# Nanobody mutations against a DUF2958 domain-containing protein

The target was a DUF2958 domain-containing protein from Anaerolineae.

Target sequence: MDMLAQVKFFTPDSNWTWYATKFDGQDIFFGLVAGLEVELGYFSLSELQEVRGPWGLPIERDLHFEPQTLRVLIKKHKHERLRQISCSKLKMK

Starting nanobody, numbered sequentially along the chain: QVQLVESGGGSVQAGGSLRLSCAASGSTYSIVSMAWFRQAPGKGREGVAVIGNYAYYADAVKGRFTISQDNAKNTLYLQMNSLKPEDTAMYYCAAYVPLRGGSSLTPGGPIFYWGQGTQVTVSS

This is the structural model for those sequences.
């Protein structure tokens, strides 16, 4: 999918990231979520505003994010999960 | 279940250095960040450092402490330099695992797993 993500949100003290391509003008975004999995879907602005990480930090908007296609972002996050075992996670069971 | 085991505590004179380690085991795939907390006698537990998308530090330790992770060993570290008597405390490793929230695309509230703690004592 070549939709263009315009906005990036992230958990500063955790490892989740959201990219939004559409907003309904009220509450609902469509885009990419890199959380437990890397997946497309709808997510709520009001729910994001309530998220707090372990340091109590709210979600932030990445003010330096340059618009990028979902295809590129999916590839980036899937590669990071395959190549960089060390980034923000422990994967052993 | 996640198990956390700290090591590396001890006694040191002011100005010295220590490196704490925390080994994580069990269902570690669900951990989204790790942190160090500390608790001095008669005081509440306070955050020292957290590592997620970014690292954050308590003001009292900025510039002196560094949090890091070892990719190969599921190990969290805290490098403590320029130690002061007020750094004396029991240091705890914590791992944050979010519960699923109101949707699959938004993380739920926190569950913390804690280690047993390792004592750091800094003398004048």
């Amino acid at each position: 999918m070549d939709m263009l993500a315009q906005v990036k949100f992230f958990t500063p003290d955790s490892n989740w990231t959201w990219y939004a391509t559409k907003f309904d003008g009220q509450d609902i975004f469509f885009g990419l979520v890199a959380g437990l999995e890397v997946e497309l879907g709808y997510f709520s602005l009001s729910e994001l505003q309530e998220v707090r990480g372990p340091w109590g930090l709210p979600i932030e908007r990445d003010l330096h994010f340059e618009p990028q296609t979902l295809r590129v972002l999916i590839k980036k996050h899937k590669h990071e999960r395959l190549r960089q075992i060390s980034c923000s996670k422990l994967k052993m069971k | 279940q996640v198990q956390l085991v700290e090591s590396g505590g001890g006694s040191v004179q002011a100005g010295g250095s220590l490196r704490l380690s925390c080994a994580a085991s069990g269902s570690t795939y669900s951990i989204v960040s790790m942190a160090w907390f500390r608790q001095a006698p008669g005081k509440g537990r306070e955050g020292v450092a957290v590592i997620g998308n970014y690292a954050y530090y308590a003001d009292a330790v900025k510039g002196r402490f560094t949090i890091s992770q070892d990719n190969a060993k599921n190990t969290l570290y805290l490098q403590m330099n320029s130690l002061k008597p007020e750094d004396t405390a029991m240091y705890y490793c914590a791992a944050y695992v979010p519960l699923r929230g109101g949707s699959s695309l938004t993380p739920g509230g926190p569950i913390f797993y804690w280690g047993q703690g390792t004592q750091v004592t800094v003398s004048s």

All structures and effects on binding described here came from a prediction model, and none was measured.

## Gly52Arg and Ser103Glu

The predicted effect of Gly52Arg with Ser103Glu was strongly unfavorable for binding. In the parent sequence, CDR2 Gly52 lay against the target's Pro12–Ser14 loop, and CDR3 Ser103 hydrogen-bonded to target Glu47. The candidate had no reliable pose. Arginine may have crowded the loop, or glutamate may have repelled Glu47.

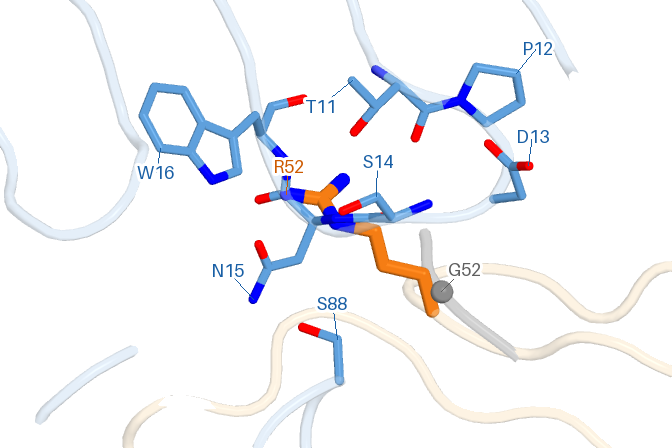
Gly52Arg overlaid on the parent's pose near target Thr11–Trp16, with the old side chain gray, the new orange and target residues blue. The close-ups each come from a single predicted structure, whose polar contacts are dashed; the text counts only contacts that most of the models share.

## Leu105Pro

Leu105Pro gave what was predicted to be a worse binder. CDR3 Leu105 had packed against target Val33, Glu39 and Gly41 and made a backbone hydrogen bond to Trp18. Proline, which is shorter and lacks an amide hydrogen, only grazed Trp16 and Trp18. New contacts elsewhere, including a hydrogen bond from binder Thr28 to target Ser88, apparently did not compensate.

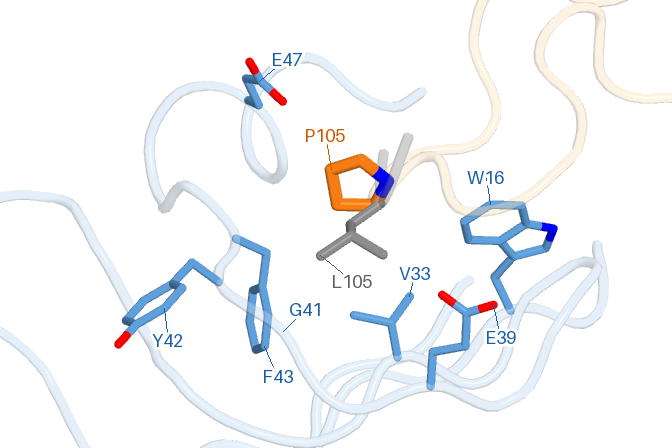
Leu105Pro beside target Trp16, Val33, Glu39 and Gly41.

## Ser33Gly and Tyr56His

For Ser33Gly with Tyr56His, the model expected binding to fall sharply. CDR1 Ser33 had hydrogen-bonded to the backbone of target Asp13, while CDR2 Tyr56 rested on Pro12, Asp13, Trp55 and Leu57. Both side chains became smaller, but without a dependable pose the loss could not be traced to either.

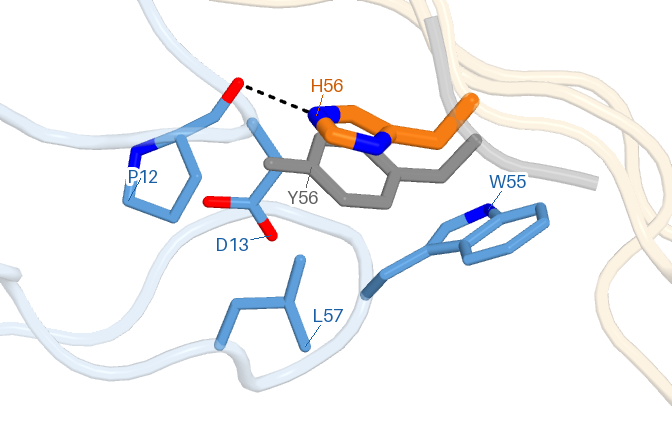
Tyr56His with target Pro12, Asp13, Trp55 and Leu57.

## Ser33Glu and Tyr54His

Ser33Glu with Tyr54His had a very unfavorable computed effect on binding. CDR2 Tyr54 had packed on target Phe10 and paired its backbone with Pro12. The candidate could not be placed confidently. Glutamate may have been too large and too acidic to sit beside target Asp13, though the histidine could also have contributed.

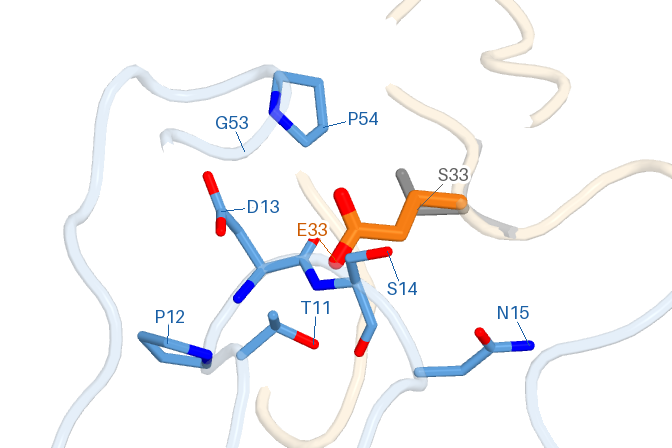
Ser33Glu overlaid on the parent's pose near target Thr11–Asn15 and Pro54.

## Tyr96Phe

Tyr96Phe was probably a neutral change in the predictions. Both versions of this CDR3 residue packed on target Pro54, suggesting that the ring made the contact and the hydroxyl added little. The parent sequence stayed as it was.

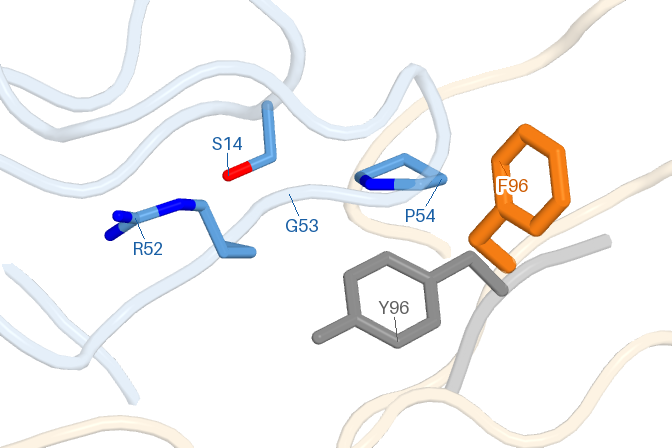
Tyr96Phe beside target Arg52, Gly53 and Pro54.

## Tyr54Gly and Tyr56His

With Tyr54Gly and Tyr56His, binding was expected to drop steeply. No convincing complex emerged. Glycine removed the side chain that had covered target Phe10 and may have loosened the backbone facing Pro12, but its effect could not be separated from that of the smaller ring at binder position 56.

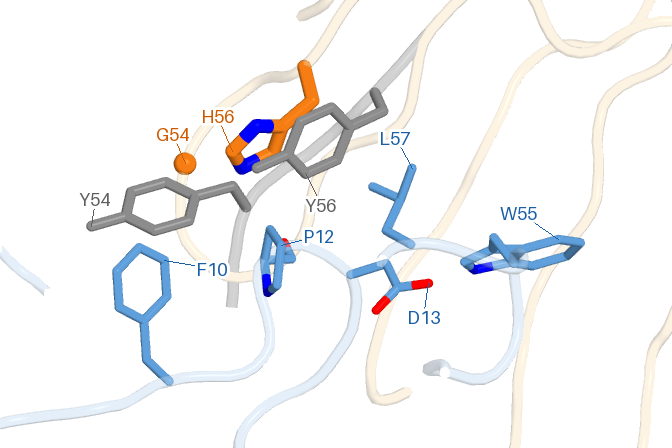
Tyr54Gly and Tyr56His with target Phe10, Pro12, Trp55 and Leu57.

## Tyr96Phe and Pro110Val

The modelled effect of Tyr96Phe with Pro110Val was favorable for binding, and this candidate became the parent sequence. Phe96 still packed on target Pro54, while neither proline nor valine at CDR3 position 110 touched the target steadily. Binder Pro98 gained packing on target Leu36, while the binder's Tyr56 lost Asp13 and its Phe112 lost Pro54. Since Tyr96Phe alone had been neutral, the valine probably mattered, perhaps by letting CDR3 settle differently.

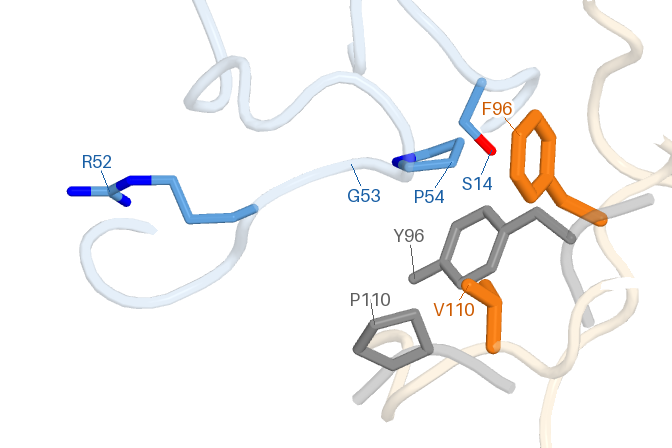
Tyr96Phe and Pro110Val near target Arg52, Gly53 and Pro54.

## Ser33His

Ser33His yielded a much poorer predicted binder. Serine's hydrogen bond to the target Asp13 backbone gave way to an uncertain pose. This mutation came alone, and the simplest reading was that the space against the target loop could not take a ring.

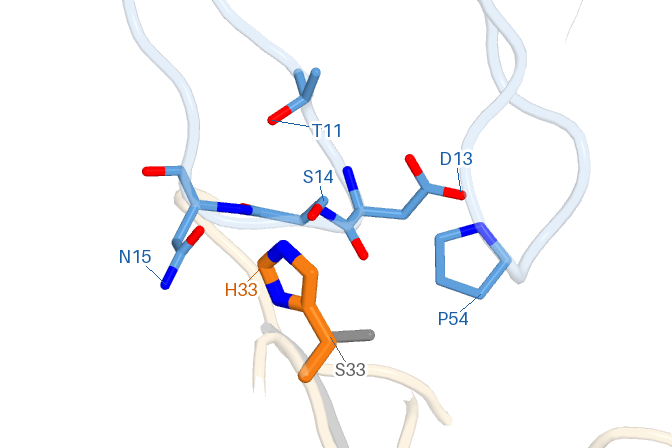
Ser33His overlaid on the parent's pose near target Asp13, Ser14 and Pro54.

## Gly52Ile and Thr106Phe

For Gly52Ile with Thr106Phe, the model expected a large fall in binding. It found no trustworthy pose. Isoleucine added a branched side chain where glycine had skimmed target Pro12–Ser14, and phenylalanine removed the CDR3 hydroxyl that had hydrogen-bonded to target Glu47. Either could have been responsible.

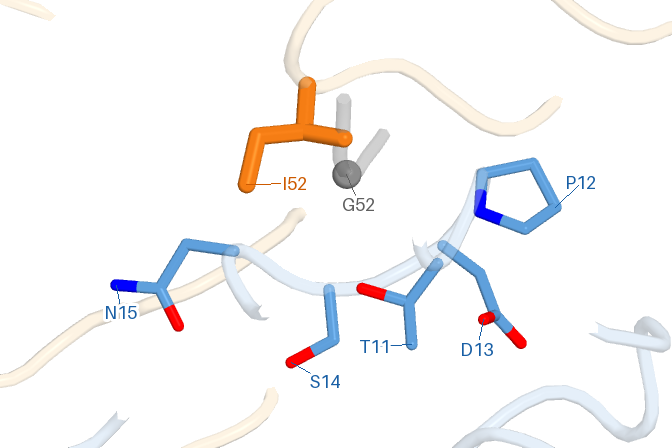
Gly52Ile against target Thr11–Asn15.

## Leu105Ile

The computed effect of Leu105Ile was neutral for binding, and it was not carried forward. Isoleucine kept the backbone hydrogen bond to target Trp18 and the packing on Val33, exchanging Glu39 and Gly41 for Phe43. Set beside the proline result, this suggested that an aliphatic side chain with an ordinary backbone amide mattered more than the exact branching.

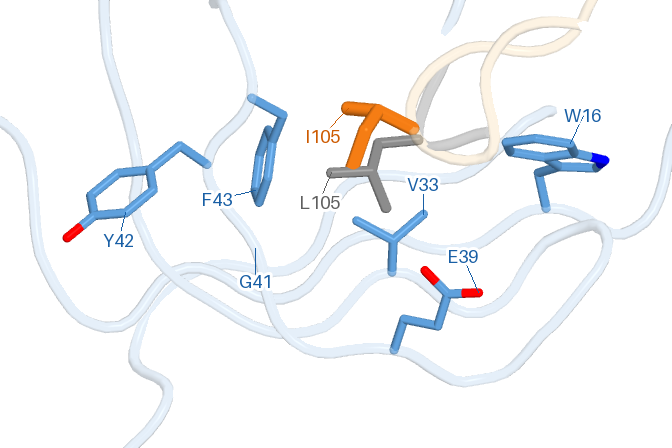
Leu105Ile among target Val33, Glu39, Gly41 and Phe43.

## Tyr54Arg and Tyr56His

Tyr54Arg with Tyr56His made a better predicted binder, and both entered the parent sequence. Arg54 preserved the packing on target Phe10 and the backbone bond to Pro12, and added packing on Pro12 and a salt bridge to Glu60. His56 kept target Leu57 but lost Pro12, and binder Asn53 gained Phe10. Arginine seemed well suited, with a long hydrocarbon stem for the nonpolar surface and a charged tip for the acid. Neither mutation was tested alone, but His56 was evidently acceptable in this company.

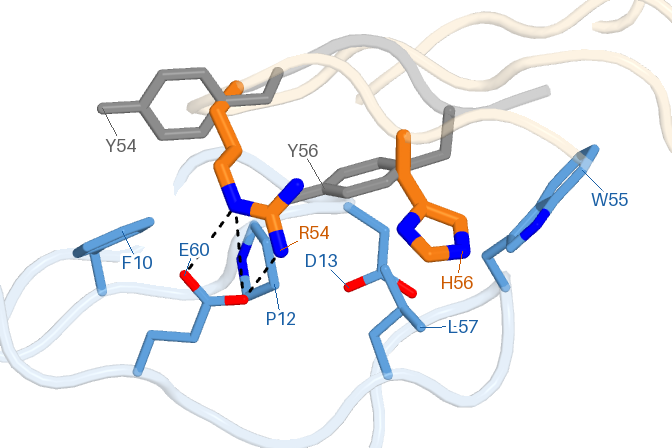
Tyr54Arg and Tyr56His with target Phe10, Pro12, Leu57 and Glu60.

## Gly52Arg and Val110Ile

With Gly52Arg and Val110Ile, binding was expected to fall a long way. In this parent, binder Val110 packed on target Pro54 and Gly52 still brushed Pro12–Ser14. The candidate's placement was unreliable. Every candidate that enlarged position 52 had lost its pose, which pointed to crowding, although each also carried another mutation.

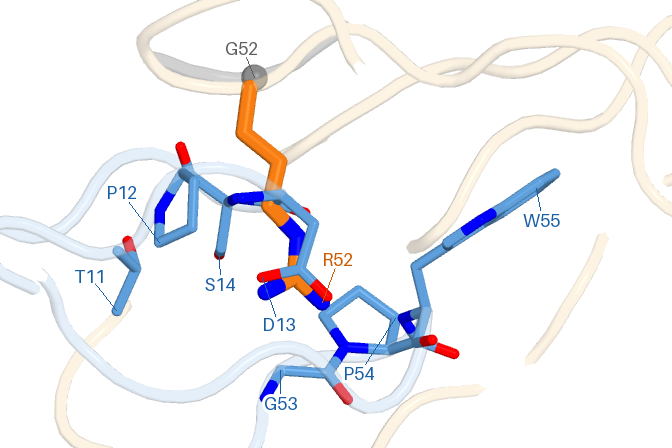
Gly52Arg overlaid on the parent's pose near target Thr11–Ser14 and Gly53–Trp55.

## Asn53Gln and Leu105Ile

The predicted effect of Asn53Gln with Leu105Ile was unfavorable for binding. CDR2 Asn53 had hydrogen-bonded to the backbone of target Thr11, Ser14 and Trp16. Glutamine kept these bonds and added others to Thr11 and Thr17, but lost the backbone-to-backbone bond with Ser14. The pose shifted, and Ile105 moved onto target Trp16, Trp18 and Val51, which binder Pro107 vacated. Leu105Ile had been neutral in an earlier parent, so the longer glutamine was the likelier cause.

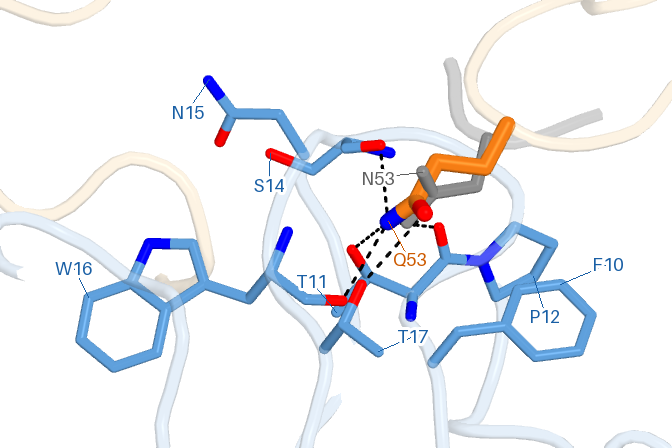
Asn53Gln against target Phe10–Pro12 and Ser14–Thr17.

## Tyr29Thr and Ser103Thr

Tyr29Thr with Ser103Thr gave a far weaker binder in the model. CDR1 Tyr29 had packed on Ile85 and Ser88 of a target helix and made a backbone hydrogen bond to Ser88, whereas threonine hardly reached Ser88. Binder position 103 made only glancing contact before and after. Losing the aromatic ring was the more plausible explanation, though it was not isolated.

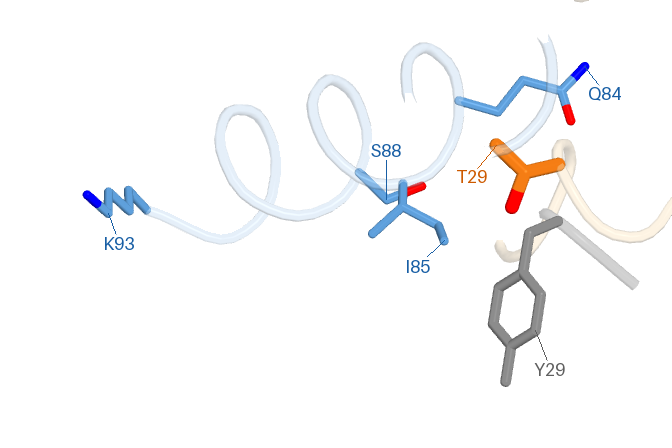
Tyr29Thr beside target Gln84, Ile85 and Ser88.

## Thr28Leu and Val50Trp

For Thr28Leu with Val50Trp, the model expected a steep decline in binding. In CDR1, Leu28 turned a faint contact with target Ser88 into packing and a backbone hydrogen bond. In CDR2, Val50 had packed on target Asp13 and Trp55, and tryptophan retained only Trp55. The indole may have been too bulky, but the contacts alone did not explain so large a loss.

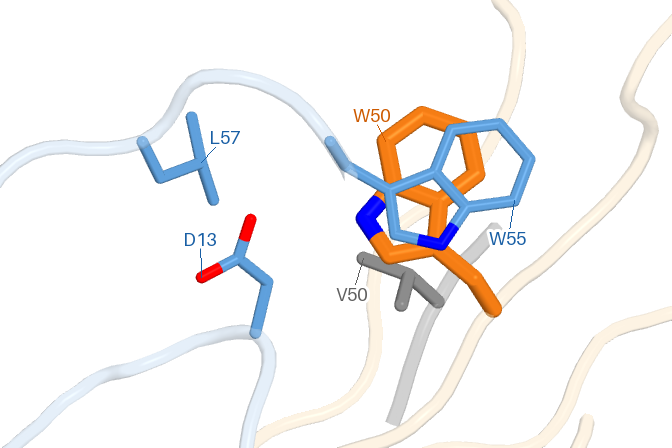
Val50Trp with target Asp13, Trp55 and Leu57.

## Ser33Gly

The computed effect of Ser33Gly was favorable for binding, and it joined the parent sequence. Glycine gave up the hydrogen bond to target Asp13 and scarcely touched it. However, neighboring binder Val32 gained packing on target Ser14 and a backbone-to-backbone bond with Asn15, and binder Phe112 regained Pro54. Removing the side chain probably let CDR1 lie closer, consistent with the poor showing of histidine and glutamate here.

Gly33 with His56 had fared very badly in the starting design, so the benefit apparently depended on the mutations acquired since.

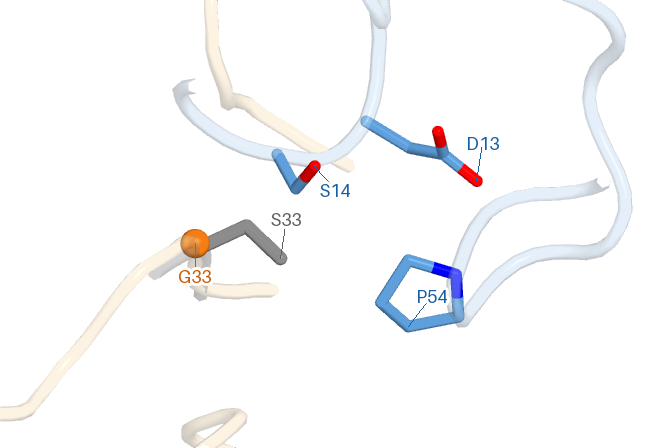
Ser33Gly near target Asp13, Ser14 and Pro54.

## Asn53Ser and Thr106Ser

Asn53Ser with Thr106Ser produced a much worse predicted binder. Ser53 kept its bonds to the target backbone at Thr11, Pro12 and Ser14, but lost the bond to Trp16 and the packing on Asn15. The pose shifted, and binder Val32 lost its newly gained contacts. Binder position 106 was marginal as either residue. Serine was probably too short at position 53, much as glutamine had seemed too long, though neither was tested alone.

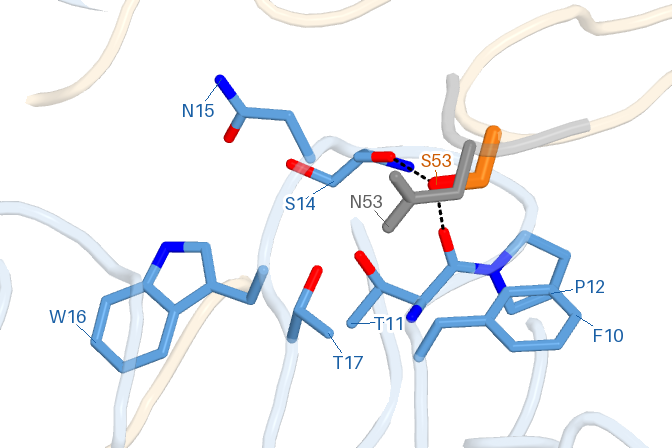
Asn53Ser against target Phe10–Pro12 and Ser14–Thr17.

## What the predictions favored

The best design carried Ser33Gly, Tyr54Arg, Tyr56His, Tyr96Phe and Pro110Val. It was predicted to bind far better than the starting nanobody, with a confidently modelled interface.

Final sequence: QVQLVESGGGSVQAGGSLRLSCAASGSTYSIVGMAWFRQAPGKGREGVAVIGNRAHYADAVKGRFTISQDNAKNTLYLQMNSLKPEDTAMYYCAAFVPLRGGSSLTPGGVIFYWGQGTQVTVSS

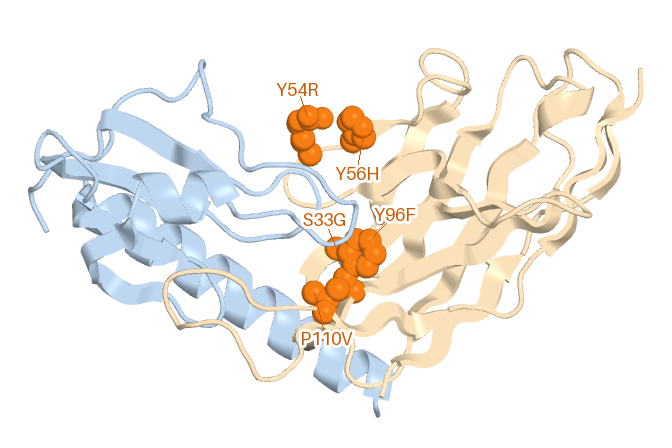
The final complex, with the target pale blue, the binder pale orange and the mutated side chains as orange spheres.

The predictions favored a close, backbone-level fit to the target's Thr11–Trp16 loop. On the binder, that meant glycine at 33 and 52, Val32 against target Ser14 and Asn15, and asparagine at 53 to hydrogen-bond with the loop's backbone. Arginine suited binder position 54, covering target Phe10 and Pro12 while reaching Glu60.

Around that loop, the favored contacts were largely nonpolar. The binder's Phe96, Val110 and Phe112 gathered on target Pro54, its Ala35, Phe37, Val50 and His56 on Trp55, and its Pro107 on Trp16, Trp18 and Val51. Binder position 105 accepted leucine or isoleucine, packed on target Val33 with its backbone bonded to Trp18, and Tyr29 supplied a ring against the target helix at Ser88.

The predictions argued against bulk at binder position 33 and proline at 105. On the weaker evidence of paired mutations, they also disfavored enlarging 50 or 52, changing the length of 53, and shrinking 29 or 54. Extra hydrogen bonds did not by themselves improve predicted binding, and a close fit to the target loop appeared to count for more.